Side-chain changes in a nanobody against an HTH merR-type domain

The target is an HTH merR-type domain-containing protein from unclassified Planctomycetaceae.

Target sequence: MPQEPLLTTEQLAEALKIPETLIRSFRDQGLLPPVAASPEADSSEPRYMRSEVVRSLRQHPEAMDAIRQAMRQS

Starting nanobody, numbered sequentially along the chain: QVQLQESGGGLVQAGGSLRLSCAASGSLSSLNNLGWYRQAPGKLRELVAAITSTGNTLYADSVKGRFTISRDNAKNTVYLQMNSLKAEDTAVYYCNAMYFGDDIVEEYWGQGTQVTVSS

Computed backbone of the complex, before any changes:
């Protein structure tokens, strides 16, 4: 089975179509899932599974409100 | 496609209570976030309360302990119980629903219901 790619915060922003600054804010607030285990994913560049990020953010109403506000920005 | 209709607004004396309802034309169980926002004259629309599909809630600091959001998926309805009302709570209250998926974000708004708190 092909595995889902592991994404940096910049790659998550591109994939989810939300600003990277918002994803970094979610990370700093503890709203992202645990960093995916990987030999390449040491402390300097954490990586995540997109599907786990979406599932985690859906559980946090503050994240959903922030995403809603960001999508209204032109 | 979801359509939202608020009800339960009106005029109430300070210290009183109101219960707002938001009826949905589609299933609420597929929506990730339901919420109430309000806008007073001359102010920006602000979050009042939100609830996720898993039941997690968020409240604005100004309403904590006084307002309670709930959802009833069987009735396709979200509620805002507003107690100990203050003049500062006077606003148009809007219901909002949101879907957050793999590559799409959608939101839906009701038309709003006026709440007026007299002193």
């Amino acid at each position: 089975m092909p595995q889902e790619p592991l994404l940096t915060t910049e790659q998550l922003a591109e994939a989810l179509k939300i600003p990277e600054t918002l994803i970094r804010s979610f990370r700093d607030q503890g709203l992202l899932p645990p960093v995916a285990a990987s030999p390449e994913a040491d402390s300097s560049e954490p990586r995540y599974m997109r599907s786990e990020v979406v599932r985690s953010l859906r559980q946090h109403p503050e994240a959903m409100d922030a995403i809603r506000q960001a999508m209204r920005q032109s | 496609q979801v359509q939202l209709q608020e009800s339960g607004g009106g005029l109430v004396q300070a210290g009183g209570s109101l219960r707002l309802s938001c009826a949905a034309s589609g299933s609420l169980s597929s929506l990730n976030n339901l919420g109430w926002y309000r806008q007073a004259p001359g102010k920006l629309r602000e979050l009042v309360a939100a609830i996720t599909s898993t039941g997690n809630t968020l409240y604005a600091d100004s309403v904590k302990g006084r307002f309670t959001i709930s959802r009833d998926n069987a009735k396709n309805t979200v509620y805002l119980q507003m107690n100990s009302l203050k003049a500062e709570d006077t606003a148009v209250y809007y219901c909002n629903a949101m879907y957050f998926g793999d590559d799409i974000v959608e939101e839906y708004w009701g038309q709003g219901t006026q709440v007026t708190v007299s002193s």

Every structure and every verdict on binding here comes from prediction, and none from measurement.

The first candidate makes N56W and L58Y in the binder's CDR2. N56 hydrogen-bonds to the backbone of target Q59 and rests against P61, while L58 lies over target P61 and E62. With this pair included, the binder is predicted to fall far short of its parent, the starting design, which stays. No reliable pose emerges; two aromatic rings may be too much for this surface.

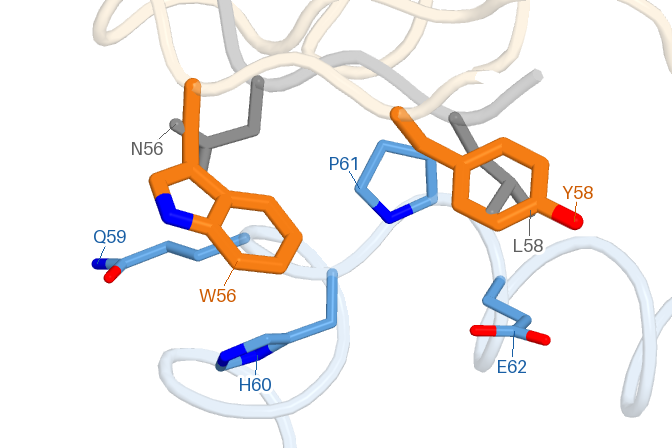
N56W and L58Y beside target Q59, P61 and E62, with old side chains gray, new ones orange and target residues blue. Here and below, any dashes link polar atoms that lie close in one sampled model; only those that persist from model to model count as bonds in the text.

In CDR3, F100V shrinks a ring touching target V54, L57, M64 and I67, and D102L replaces an aspartate whose backbone bonds to target R50. Engineered into the parent, they tighten predicted binding and are carried forward. L102 keeps the backbone bond and adds packing against target R50 and S51. V100 retains a backbone bond to target R58 but packs only against M64, and binder E107 loses its salt bridge to target R68. The leucine plausibly outweighs these losses, though neither change is isolated.

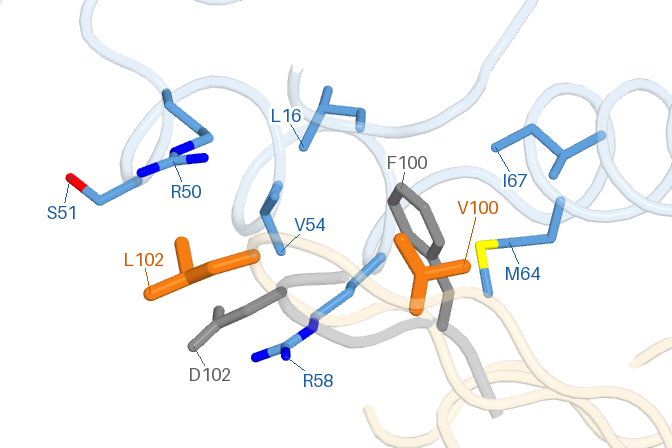
F100V and D102L with target R50, S51, V54, R58 and M64.

Next, L58K puts a charge where the binder covers target P61 and E62, and L102D restores aspartate beside target R50 and S51. The pair probably leaves binding weaker, by prediction, and is dropped. K58 keeps the leucine's contacts, but D102 holds only the backbone bond. The lost packing may be the cost, despite new contacts from binder L47 to target D65 and binder E107 to target R68.

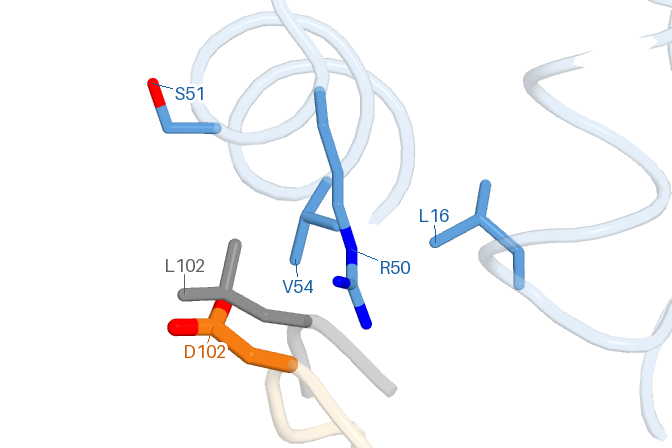
L102D with target R50, S51 and V54.

T54V alters a CDR2 residue that grazes target R58 and Q59, while L102T shortens the side chain against target R50 and S51. These are expected to make a looser binder than the parent. V54 gains contact with target Q59, but T102 no longer reaches target S51, again suggesting that leucine's reach is useful.

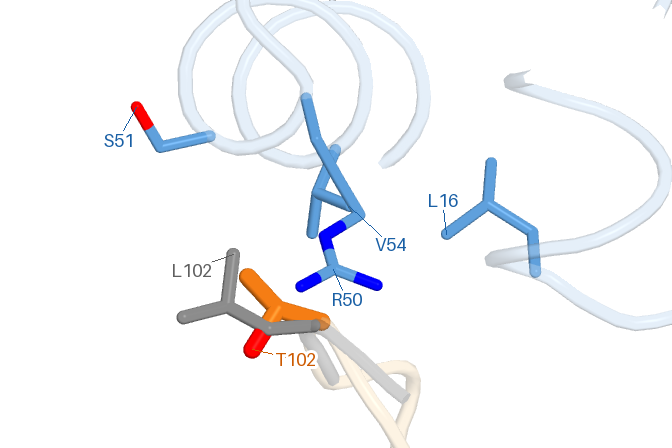
L102T with target R50, S51 and V54.

A50I enlarges a CDR2 residue just within reach of target P61, and L102Y sets a ring where leucine meets target R50 and S51. The combination appears detrimental to modelled binding. Binder I50 now touches target P61 and D65, and Y102 trades packing on target R50 for V54. Binder R45 also comes near target R72, so charge repulsion could offset the added contacts.

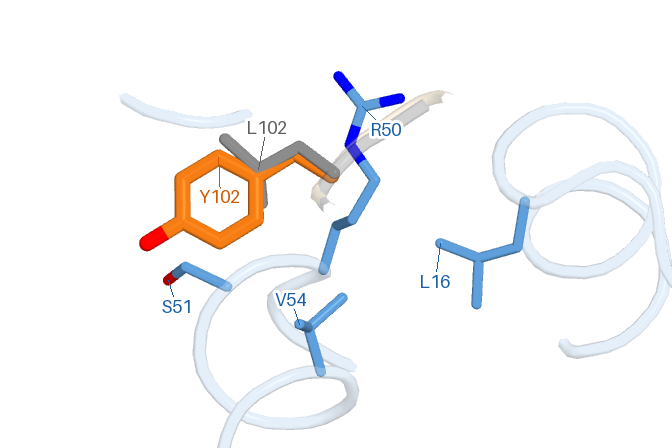
L102Y with target R50, S51 and V54.

N56S shortens the binder residue bonded to the backbone of target Q59, and D103L removes a CDR3 charge lying loosely near target A15, K17 and R50. With both, the binder is predicted to bind far less tightly. There is no dependable pose to inspect, but serine may be too short to keep the hydrogen bond.

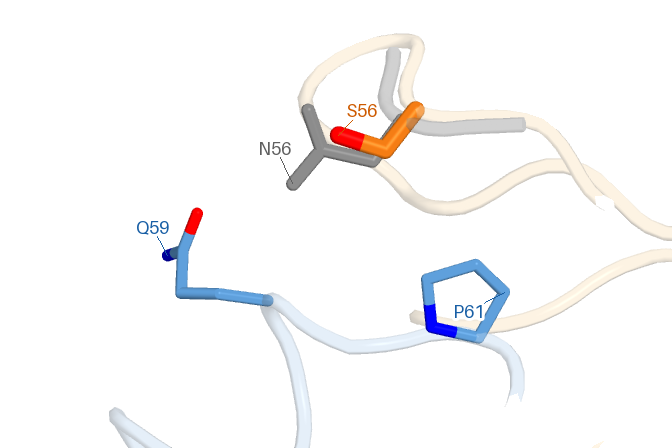
N56S with target Q59 and P61.

L58R and L102G replace the binder leucines that cover target P61 and E62, and target R50 and S51, respectively. As long as both are included, the binder is expected to underperform the parent by a wide margin. It finds no convincing placement, perhaps because two nonpolar contacts are disturbed while glycine loosens CDR3.

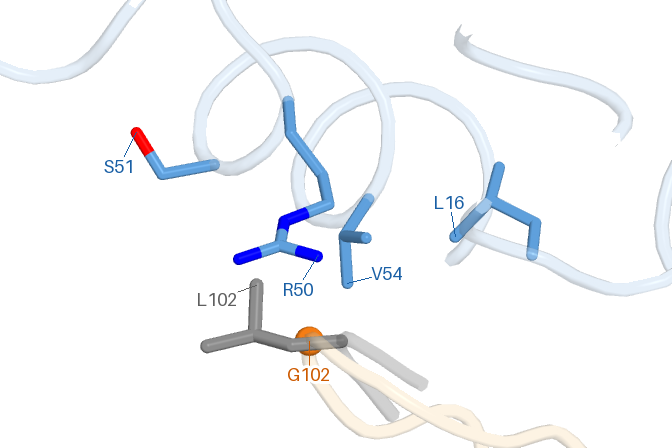
L102G with target R50, S51 and V54.

V100W enlarges the binder's valine against target M64, and G101N adds a side chain where CDR3 skims target L16, V54 and R58. Built into the parent, they loosen computed binding. W100 spreads across target L16, V54, L57, M64 and I67, yet the backbone bonds from binder positions 100 and 102 to target R58 and R50 disappear. The added bulk probably displaces the loop, and a new salt bridge from binder D103 to target R50 does not seem to compensate.

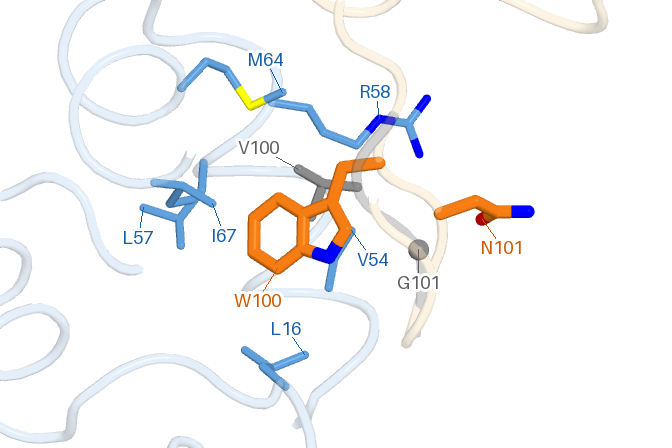
V100W and G101N with target L16, V54, L57, R58, M64 and I67.

Back in CDR2, T57W replaces a threonine that hardly meets target P61, and L58H the leucine over target P61 and E62. The prediction is that they leave the binder holding far less tightly. No trustworthy pose explains why, though it fits a preference for modest side chains around that proline.

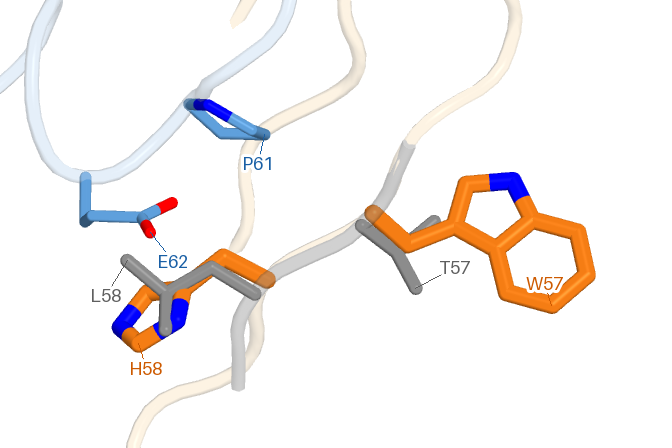
T57W and L58H with target P61 and E62.

N33T changes a CDR1 contact with target M64, and M98F a CDR3 contact with target M64, I67 and R68. Together they make a tighter predicted binder, which becomes the parent. Both residues keep their partners while their surroundings adjust: binder L31 takes over from N32 against target R58, Y99 hydrogen-bonds to that arginine, and V100 reaches target I67, although V105 slips off target M71. The stiffer side chains may seat the loops better.

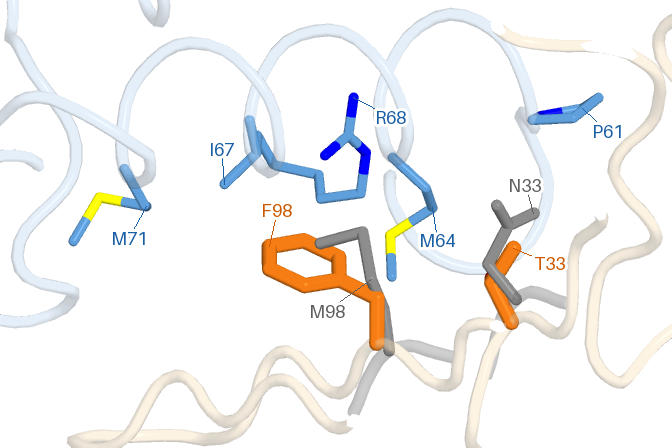
N33T and M98F with target M64, I67 and R68.

T33Q lengthens the binder residue on target M64, and V100L the one on target M64 and I67. This pairing appears harmful to predicted binding and is not kept. Q33 adds target P61, and L100 exchanges target I67 for V54 and L57. Meanwhile target R58 loses binder L31, T52 and the Y99 hydrogen bond, regaining N32. That rearrangement may cost more than the new packing returns.

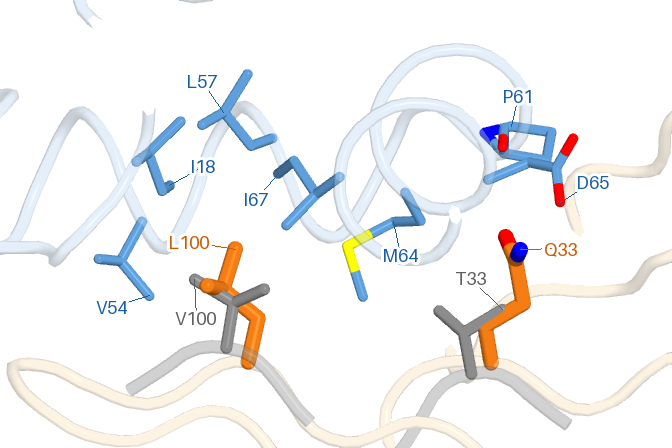
T33Q and V100L with target V54, L57, P61, M64 and I67.

T52A trims a CDR2 threonine lying against target R58 and P61, while F98Y adds a hydroxyl to the ring on target M64, I67 and R68. With these, the modelled binder holds much less tightly and has no settled pose. Lost threonine packing or a buried hydroxyl could each be responsible.

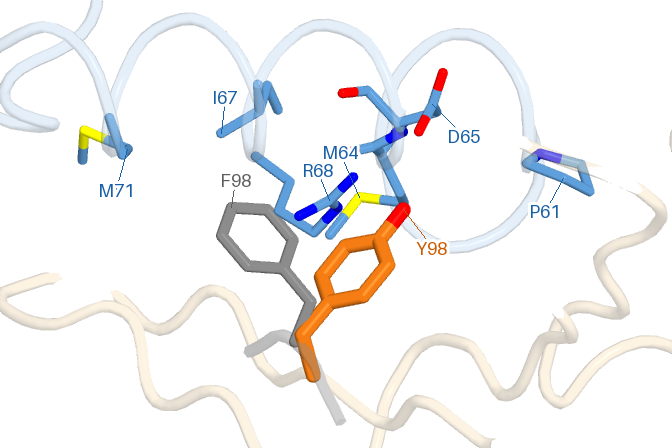
F98Y with target M64, D65, I67 and R68.

At the same two binder positions, T52S removes a methyl beside target R58 and P61, and F98W widens the ring on target M64, I67 and R68. Carrying both, the binder is predicted to trail the parent badly. Without a credible pose, the missing methyl and an oversized indole both remain suspects.

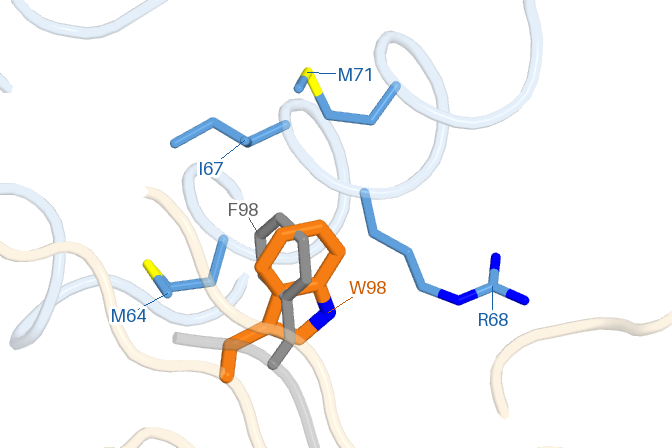
F98W with target M64, I67, R68 and M71.

F98W, facing target M64, I67 and R68, is now paired with L102F, where the binder's leucine touches target R50, S51 and V54. Introduced into the parent, they sharply weaken computed binding, and the pose is again uncertain. Tryptophan is common to this candidate and the previous one, which suggests, without proving, that it is too large here.

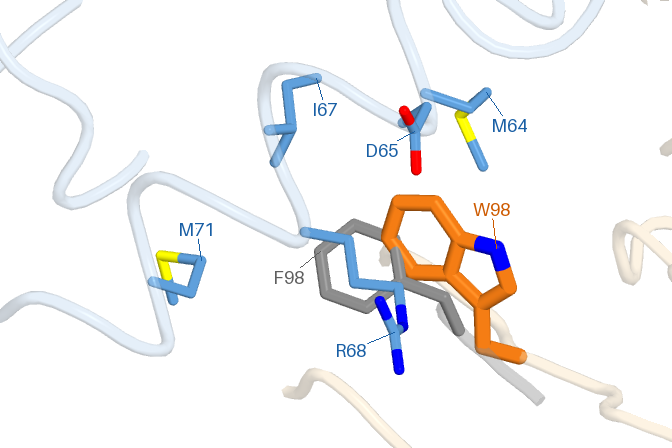
F98W with target M64, D65, I67 and R68.

V100L lengthens the binder's valine on target M64 and I67, this time with V105I, at a CDR3 position only brushing target L16 and M71. The pair probably leaves the binder gripping more tightly in the model, and it becomes the parent. L100 covers target V54, L57 and M64 while keeping its backbone bond to R58, and I105 settles against target M71. The other contacts to target R58 survive, hinting that T33Q was the trouble when V100L was tried before.

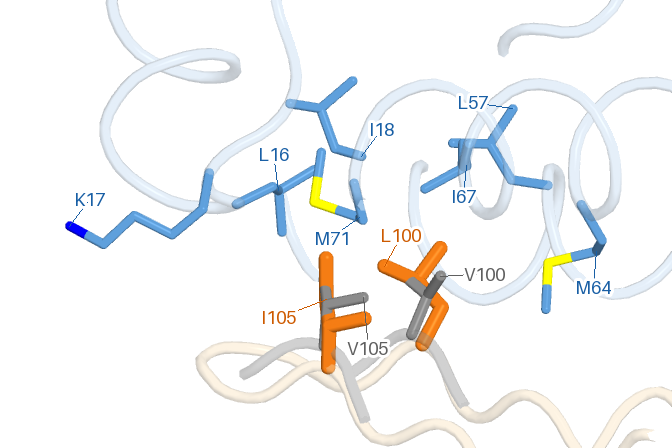
V100L and V105I with target L16, L57, M64, I67 and M71.

T52G removes the binder side chain against target R58 and P61, and G101A adds a methyl at the edge of target L16, V54 and R58. They are expected to make a far looser binder than the parent. G52 scarcely reaches its former partners and A101 gains nothing, so the lost packing is a likely cause, though CDR3 may also need glycine's flexibility.

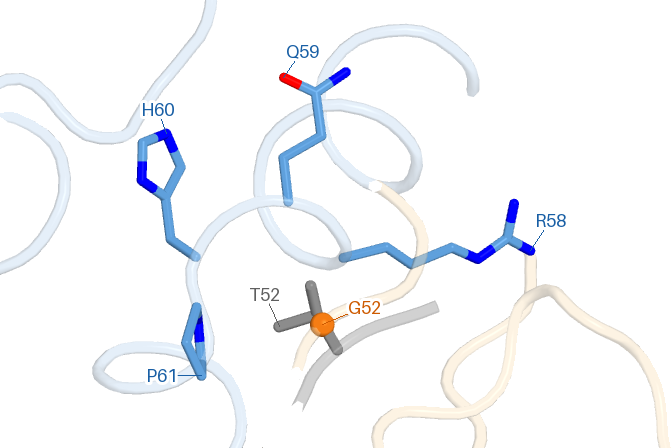
T52G with target R58, Q59 and P61.

T33W enlarges the binder's contact with target M64, and E107G removes a glutamate that, in this parent, again forms a salt bridge with target R68. The changes appear severely detrimental to predicted binding. No pose is reliable, but crowding near the methionine and loss of the charge pair are both reasonable explanations.

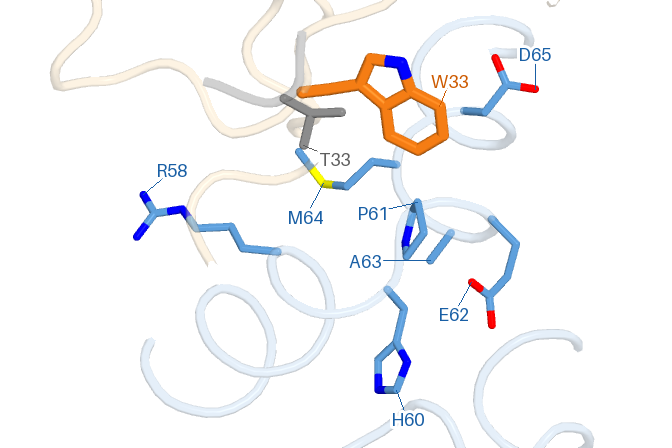
T33W, laid onto the parent's pose, with target R58, P61 and M64.

T52L puts a longer side chain where the binder meets target R58 and P61, and G101K replaces the glycine skirting target L16, V54 and R58. With them, the binder is computed to bind much more weakly and cannot be placed with confidence. Leucine may not fit the threonine's space, and lysine would bring positive charge near the target's arginine.

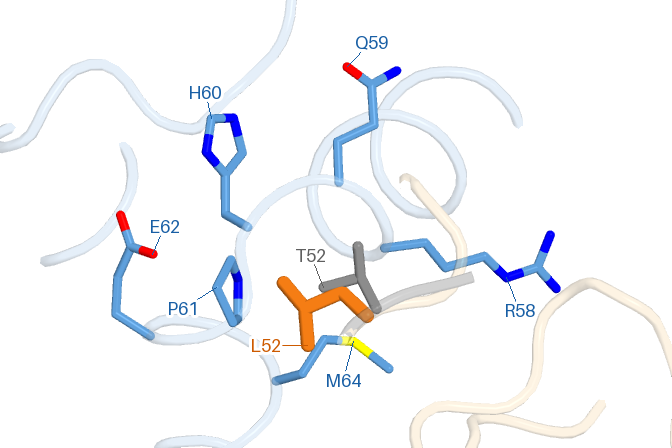
T52L, laid onto the parent's pose, with target R58, Q59 and P61.

T33N returns asparagine to the binder position on target M64, and L102E puts a charge against target R50, S51 and V54. With both included, the binder is predicted to underperform the parent, which stays. E102 keeps the packing but loses the backbone bond to target R50 and approaches target E4, a probable repulsion. N33 still touches target M64, while binder N32 displaces L31 and T52 at target R58.

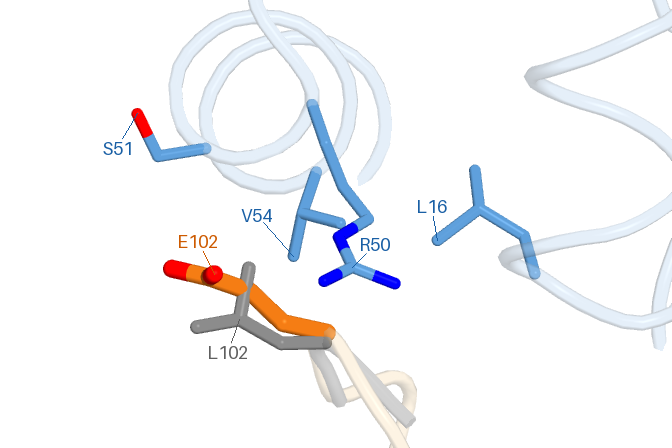
L102E with target R50, S51 and V54.

The best design overall carries N33T, M98F, F100L, D102L and V105I. It is predicted to bind far better than the starting nanobody, with a confidently modelled interface.

Final sequence: QVQLQESGGGLVQAGGSLRLSCAASGSLSSLNTLGWYRQAPGKLRELVAAITSTGNTLYADSVKGRFTISRDNAKNTVYLQMNSLKAEDTAVYYCNAFYLGLDIIEEYWGQGTQVTVSS

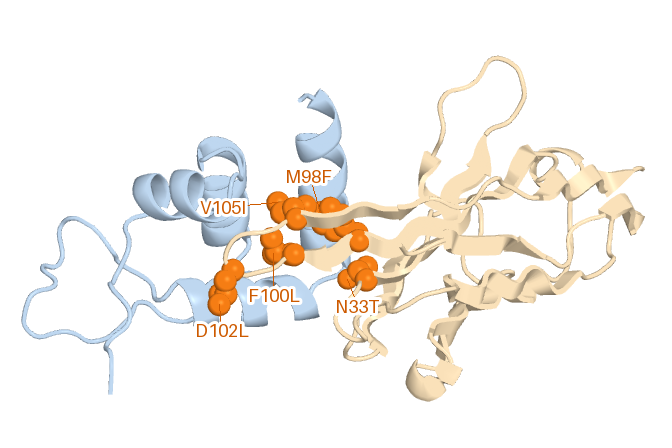
The final complex, with the target pale blue, the binder pale orange and side chains that differ from the start as orange spheres.

The predictions favor a CDR3 that lays well-sized nonpolar side chains along the target's helices: F98 on target M64, I67 and R68, L100 on target V54, L57 and M64, L102 on target R50, S51 and V54, and I105 on target M71. That packing seems to pay best when the backbone at binder positions 100 and 102 still bonds to target R58 and R50, with glycine between them.

Around this core they favor compact binder residues: T33 on target M64, T52 on target R58 and P61, N56 bonded to the backbone of target Q59, and L58 over target P61 and E62. Binder L31 and Y99 also hold target R58, while binder Y37, E107 and W109 gather around target R68, with Y37 bonding to target D65 as well.

They disfavor tryptophan at binder positions 33, 56, 57, 98 and 100, tyrosine at 98, the tested replacements for T52 and L58, and charged, small or aromatic residues at 102. Since every candidate changed two residues, each single-position preference is an inference. The recurring lesson is that added contact is a poor trade when it disturbs the hydrogen bonds to the target's arginines.